Q: What surface does the binder cover on the target, the UPF0102 protein DDZ06_04500 from Candidatus Uhrbacteria? The binder is a 64-residue minibinder, and these are the sequences.

Target: MAKWRQQKGKDGEVYTAEVLKKKGWKILVMGYRTPFGEIDLVCEDQEEIVFVEVKTRTSTEFGYPEEAVTPAKVRHMQKSAHWILQKEQWMDRHWRLDVVAIIIKVPGHYEHHHIFSIDTHGQSW

Starting binder: DREKFLRKIFPKAKSENYLRFLYSVAKEAVEDKEYKDFISEEIKKGKSIFSKETLERIKEFLKR

Co-folded model of the target and the binder:
């Protein structure tokens, strides 16, 4: 059971990485562990570091993609990103947090919804 | 002005991105106890960019 769920999550991450590469992104790390959790993908888009969380769901479970972005989720990603930025000495880089929601319609058929810049949602620097 | 305040606290900050990073960390430490406790432990170990005093002043600024 845990192995099956782990494989489904891994497939969503692989699919997302392929989508992002087609957009010209570099995938720097897959599965970056921190004291606050794991970031699914650490990427680079036009000199910007992008921390990506991948949420994989079936169509029967699906609400609106925006519902995957909660304040608690943002806080978890933020803490992990802060740790990674310091660990890698990237504190001077542009960076952001994104979420990619993967919807499995049927086996082998994926749709995705990309939510950009969740760390500044409703607030600017 | 948030940038002016942070430049007074961290006059040797290398870039605006570095100040943005510092603000993001401090803001999270105010809002999240787990993270505040983590940062506090880093301060005790001498590993933190922040001091107790510096964090407290940023917390006070954020209340305004």
């Amino acid at each position: 059971m845990a192995k099956w769920r782990q494989q489904k999550g891994k497939d969503g991450e692989v699919y997302t990485a392929e989508v992002l590469k087609k957009k010209g992104w570099k995938i720097l790390v897959m599965g970056y562990r921190t004291p606050f959790g794991e970031i699914d993908l650490v990427c680079e888009d036009q000199e910007e570091i992008v921390f990506v969380e991948v949420k994989t769901r079936t169509s029967t479970e699906f609400g609106y993609p925006e519902e995957a972005v909660t304040p608690a989720k943002v806080r978890h990603m933020q803490k992990s990103a802060h740790w990674i930025l310091q660990k890698e000495q990237w504190m001077d880089r542009h960076w952001r947090l994104d979420v990619v929601a993967i919807i499995i319609k049927v086996p082998g058929h994926y749709e995705h919804h990309h939510i950009f810049s969740i760390d500044t949602h409703g607030q600017s620097w | 002005d948030r940038e002016k305040f942070l430049r007074k606290i961290f006059p040797k900050a290398k870039s605006e991105n570095y100040l943005r990073f510092l603000y993001s960390v401090a803001k999270e430490a105010v809002e999240d106890k787990e993270y505040k406790d983590f940062i506090s432990e880093e301060i005790k170990k001498g590993k933190s960019i922040f001091s107790k005093e510096t964090l407290e002043r940023i917390k006070e600024f954020l209340k305004r």

A: It covers one face of a target helix running from R75 to K87, the following stretch from M91 to W95, the loop residue F36, and the tail ending in W125. The binder's second helix supplies most of the contacts, with its first and third helices on the flanks. All structures and outcomes here, including whether binding goes up or down, are computed and have no experimental confirmation.

Q: Each trial is compared with the reference, meaning the best design so far, and every replacement is in the binder. What does S24P do in the second helix?

A: It is predicted to be very harmful. Binder S24 hydrogen-bonds to target Q78 and H82 and lies against H82 and W95. With proline, the complex cannot be modelled reliably, so there are no new contacts to read. Proline lacks both the serine hydroxyl and the backbone NH that a helix needs, so it probably disturbs the main binding helix as well as removing those bonds.

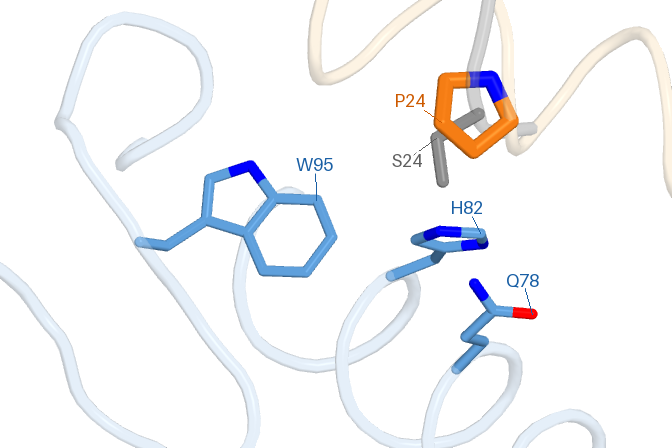
S24P is shown near target Q78, H82 and W95, with the old side chain in gray, the new one in orange and target residues in blue. Only one of the repeated predictions is pictured each time, with dashes for its possible hydrogen bonds; only those that persist from model to model count as bonds in the text.

Q: What about F21M+E34A, in the second and third helices?

A: Predicted affinity falls sharply. Binder F21 rests its ring among target H82, L85, Q86 and M91, while binder E34 forms a salt bridge with target K79. The variant yields no trustworthy binding geometry. Flexible methionine may fill that space less well than a flat ring, and alanine cannot pair with a charge, but this trial does not separate the two effects.

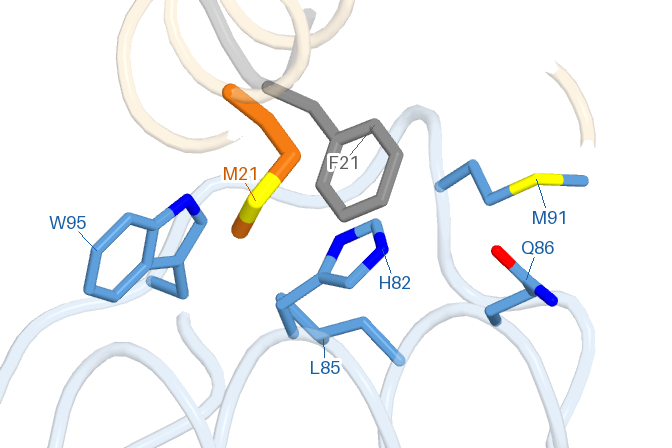
F21M is shown with target H82, L85, Q86, M91 and W95.

Q: How does E34D fare by itself?

A: It is predicted to be helpful, and it becomes part of the reference. Aspartate keeps the negative charge on a side chain one carbon shorter. The salt bridge to target K79 disappears, and binder D34 has no lasting contact with the target, so the contacts do not account for the gain. The bridge is evidently dispensable, which casts suspicion on F21M in the previous trial, although alanine also removes the charge.

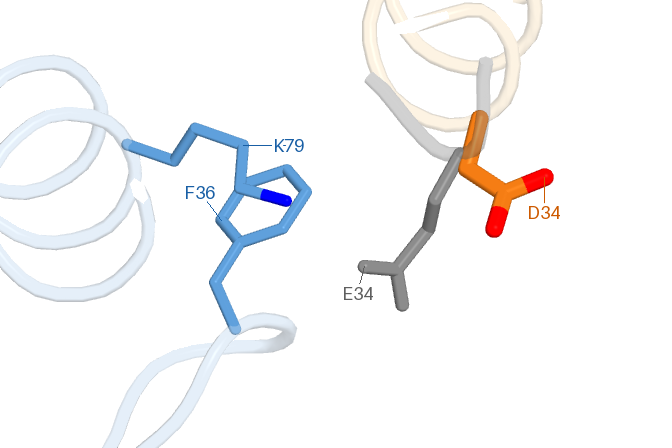
E34D is shown with target F36 and K79.

Q: And L6H+E42N, in the first and third helices?

A: The pair scores below the reference and is dropped. Binder L6 lies against target W125, and histidine still does. Binder E42 only grazes target Q86, and asparagine makes no persistent contact. Elsewhere, binder E28 loses its packing against target R75. Polar histidine may be a poorer partner than leucine for the tryptophan ring, but either replacement could be responsible.

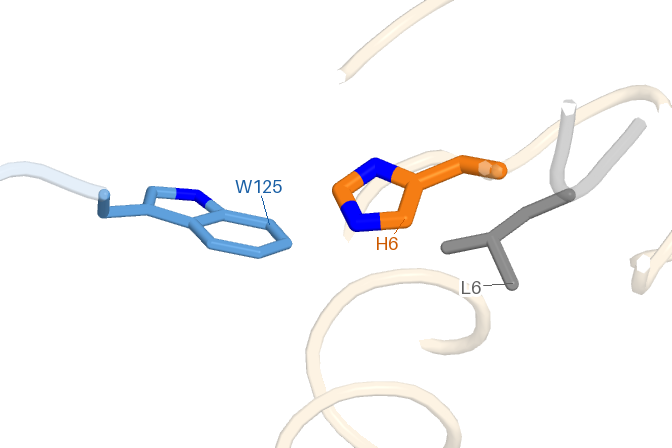
L6H is shown beside target W125.

Q: What happens with Y18H+E28M, both in the second helix?

A: Predicted affinity rises, and both replacements are carried forward. At binder position 18, histidine sits against target M91 much as tyrosine does. The visible change is at position 28, where glutamate packs only against target R75 in the reference, while methionine lies along R75, Q78, K79 and H82. Binder D32 also gains a salt bridge to target R75, and binder I49 settles against target Q86.

Arginine and lysine have long hydrocarbon stems beneath their charged tips. Methionine plausibly suits those stems while leaving the tips free for a nearby acid. Still, the gain belongs to the pair, since neither replacement is tested alone.

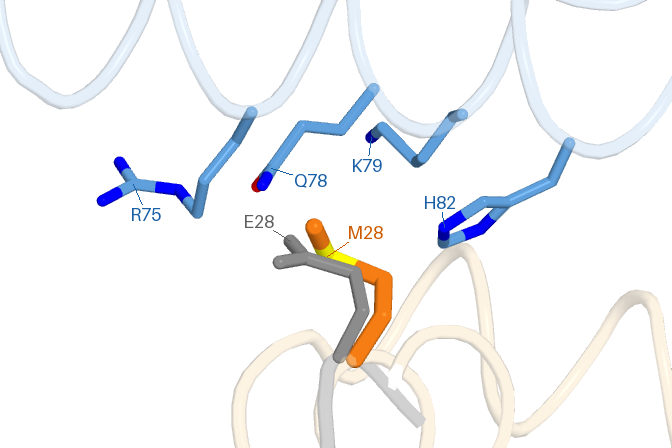
E28M is shown with target R75, Q78, K79 and H82.

Q: What is the effect of R20L, in the same helix?

A: The predicted effect is negative. Both arginine and leucine at binder position 20 touch target W125, but binder R2 loses a hydrogen bond to the backbone of that residue. Arginine's flat, charged end can stack on an aromatic ring, and its charge may suit the acidic end of the target chain. Leucine offers neither, which may leave the tail less well positioned.

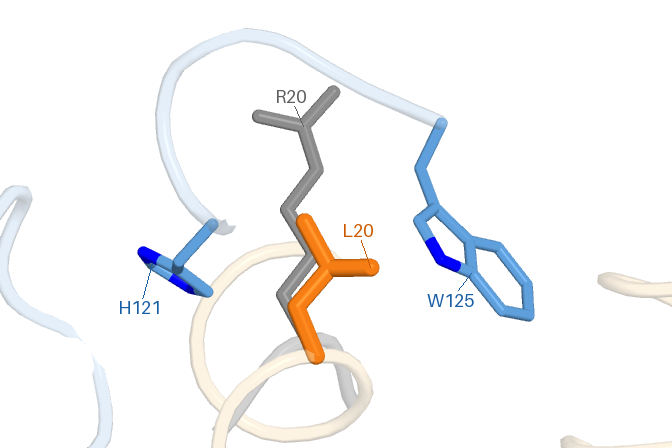
R20L is shown with target H121 and W125.

Q: And N17S, near the start of that helix?

A: It is predicted to be harmless, with no real gain either, so the reference keeps asparagine. Binder N17 hydrogen-bonds to the backbone of target D92 and to H94, and packs along D92, R93 and H94. The shorter serine retains only the packing against D92. These polar contacts appear to add little overall, perhaps because water can satisfy the same groups.

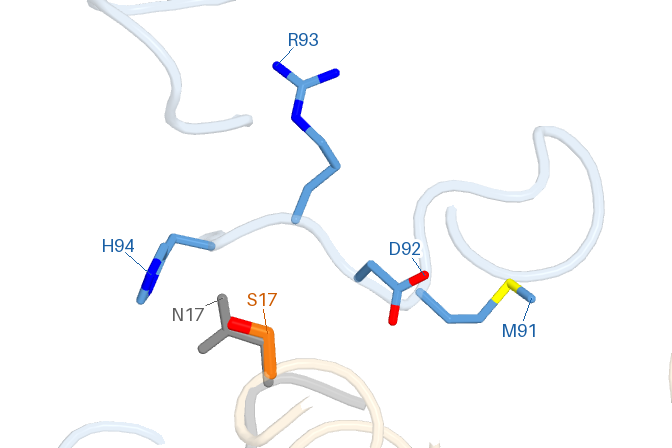
N17S is shown with target M91, D92, R93 and H94.

Q: What does L19E do, two residues along?

A: Predicted affinity decreases steeply. In the reference, binder L19 lies against target W125, whereas glutamate makes no stable contact. Binder R20 also loses its packing on W125, and binder R2 its hydrogen bond to that residue's backbone. A likely reading is that leucine forms part of a nonpolar seat for the tryptophan, and that a negative charge there unsettles the surrounding contacts too.

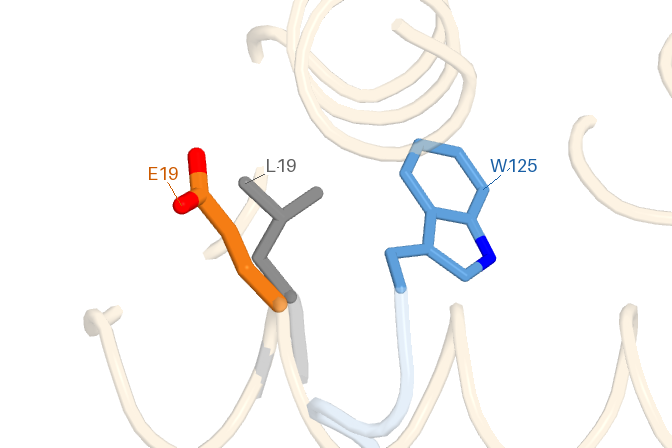
L19E is shown beside target W125.

Q: How about K27L+G46F, in the second helix and the loop after the third?

A: Together they are predicted to be harmful. Neither position holds a contact with the target before or after, yet the interface shifts. Binder F38 gains packing on target P35, and binder I43 on target Q86. Meanwhile, binder M28 leaves target H82, binder D32 loses its salt bridge to target R75, and binder R2 loses its bond to the W125 backbone. The effect seems indirect. Glycine permits loop shapes that phenylalanine resists, but K27L could matter as well.

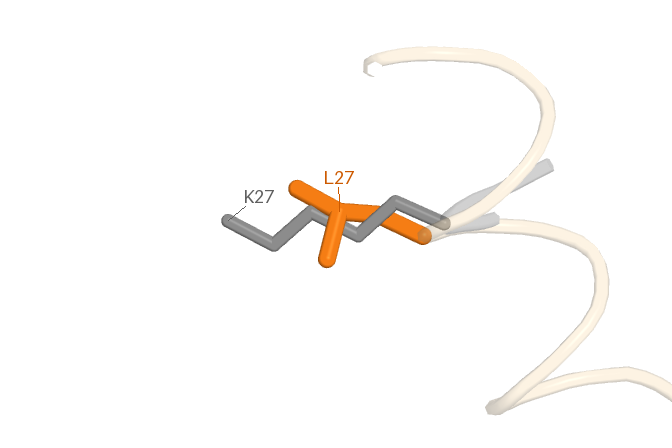
K27L is shown, with no target residue near enough to be drawn.

Q: What comes of E3N, in the first helix?

A: It scores below the reference. Glutamate and asparagine alike only brush target W125, but binder L19 no longer packs against that ring. Asparagine is less favorable in helices and removes a charge, so it may alter how the first helix supports the second. The direct contacts offer little explanation.

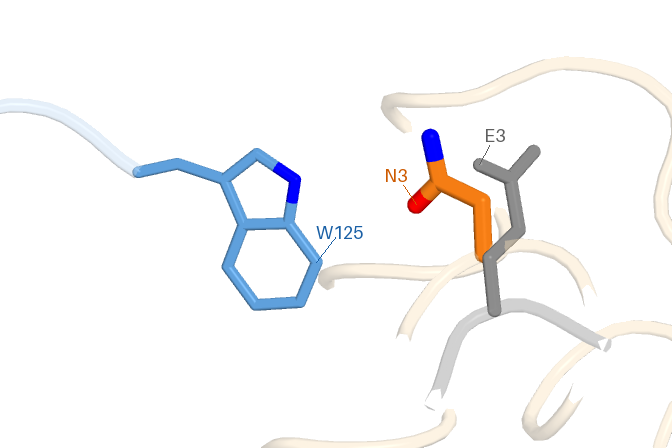
E3N is shown near target W125.

Q: And S40N, in the third helix?

A: Predicted affinity increases, and this variant becomes the reference. A small hydroxyl side chain gives way to a somewhat larger amide, but neither makes a sustained contact with the target. The contacts leave this gain unexplained.

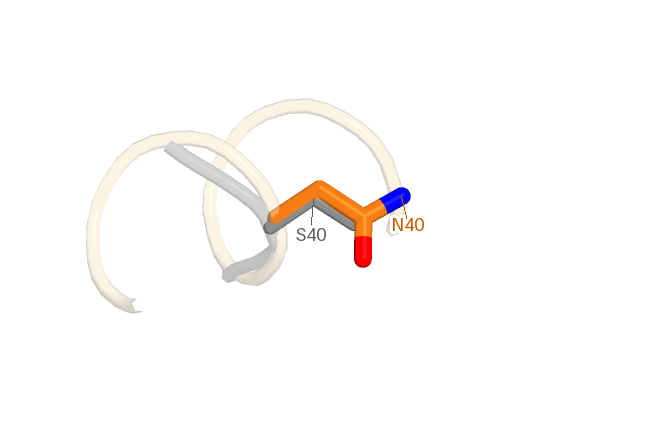
S40N is shown, with no target residue within drawing range.

Q: What does E16D do at the start of the second helix?

A: The predicted effect is neutral, and the reference stays. Binder E16 hydrogen-bonds to target W125, while the shorter aspartate hardly reaches it. That bond seems to contribute little.

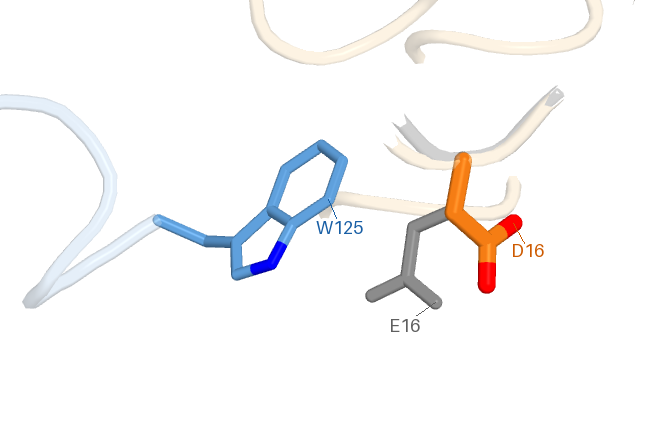
E16D is shown beside target W125.

Q: What about R2Y+H18V, in the first and second helices?

A: The pair scores far below the reference. Binder R2 packs against target W125, and tyrosine fails to keep that contact. Binder H18 rests on target M91, and their backbones share a hydrogen bond, whereas valine touches target D92 instead. Binder I49 also loses a backbone hydrogen bond to target Q86. Valine branches close to the backbone and suits helices poorly, so it may shift this end of the helix. With two sites disturbed together, neither can take the blame alone.

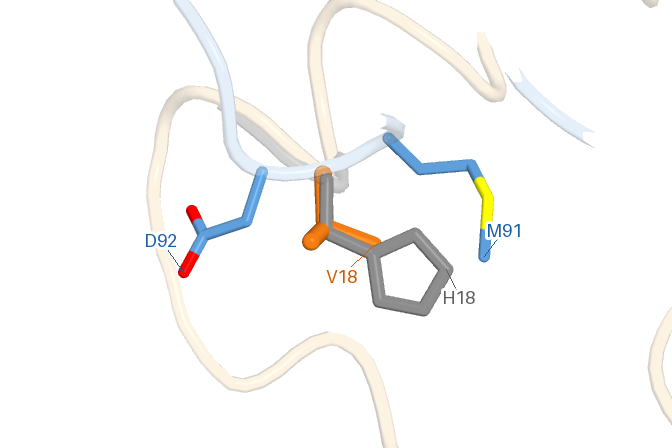
H18V is shown with target M91 and D92.

Q: Returning to position 16, how does E16L fare?

A: Predicted affinity is about unchanged, so glutamate remains. Leucine trades the hydrogen bond to target W125 for packing against it. Since glutamate, aspartate and leucine all fare alike, this position appears tolerant of both length and charge.

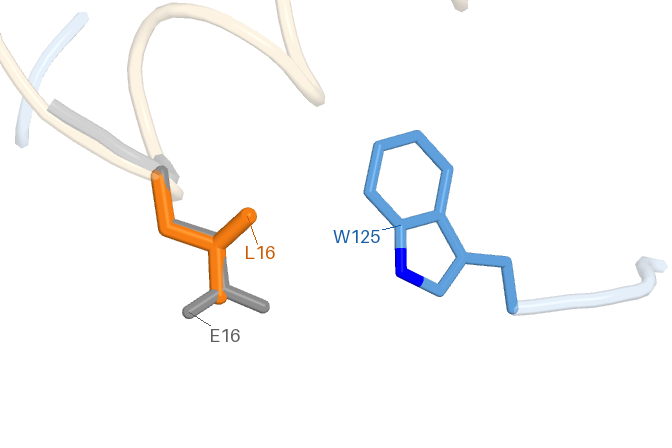
E16L is shown next to target W125.

Q: What does M28H do in the second helix?

A: The predicted effect is strongly negative. Histidine still touches target Q78 and H82 but gives up methionine's contacts with R75 and K79. Binder D32 loses its salt bridge to target R75. Further away, the backbone bond between binder H18 and target M91 goes, as does the packing of binder F21 on target Q86. A short, rigid, polar ring probably cannot follow the basic residues' stems as methionine does. This supports methionine here, though it does not isolate its advantage over the original glutamate.

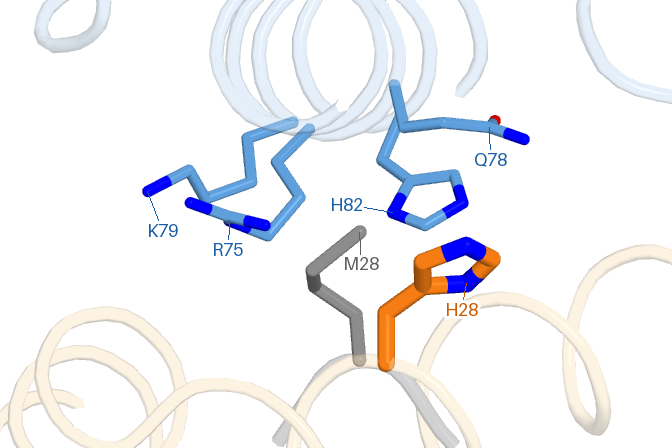
M28H is shown with target R75, Q78, K79 and H82.

Q: And R2L, in the first helix?

A: Predicted affinity falls. Leucine makes only glancing contact with target W125, where arginine packs against it, and binder S24 and Y35 both lose their packing on target H82. Tyrosine also loses the W125 contact at this position, which suggests that arginine's reach and charge matter more than hydrophobic bulk.

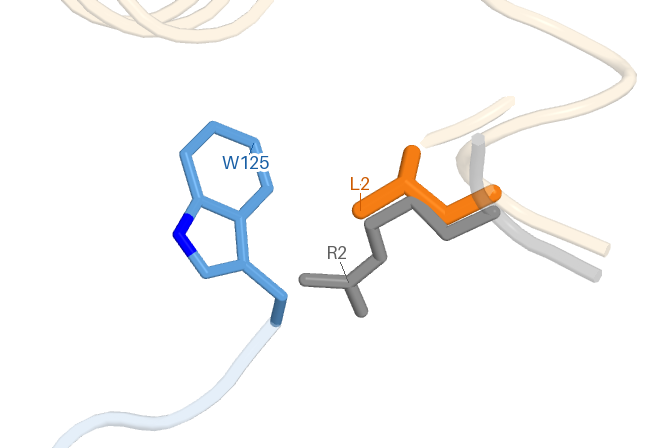
R2L is shown beside target W125.

Q: Which design comes out best overall?

A: The one carrying Y18H+E28M+E34D+S40N. It scores far above the start, and its interface is predicted with confidence.

Its sequence is: DREKFLRKIFPKAKSENHLRFLYSVAKMAVEDKDYKDFINEEIKKGKSIFSKETLERIKEFLKR

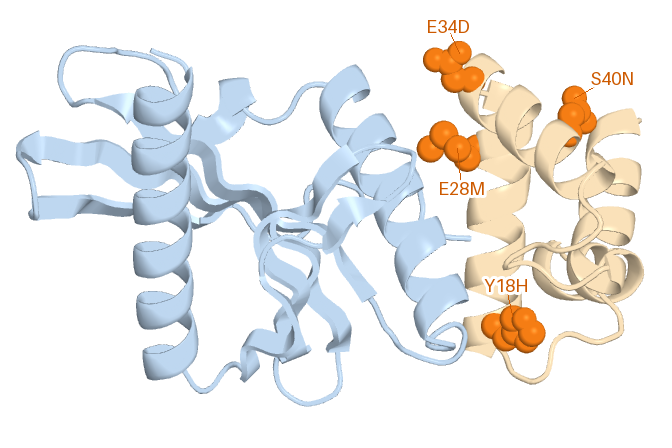
The whole final complex is shown with the target in pale blue, the binder in pale orange and the side chains that differ from the start as orange spheres.

Q: What does this target want from a binder?

A: Along the target helix, the predictions favor an unbroken binder helix with an aromatic ring at 21, a small hydrogen-bonding side chain at 24 and a long, flexible, nonpolar one at 28, all converging on target H82. The evidence for F21 comes only from a paired trial. Binder D32 pairs with target R75 and K79, while binder Y35, F38, I49 and F50 extend the cover over target F36, H82, W83 and Q86, though none of these binder residues is varied.

Around target W125, the predictions favor leucine at binder position 19 and arginines at 2 and 20, with E3 and, less certainly, L6 retained. Histidine at 18 fits against target M91. Positions 16 and 17 accept the alternatives tried, while D34 and N40 are favored for reasons the contacts do not reveal. They argue against proline at 24, histidine at 28, an acid at 19 and leucine in place of either of those arginines.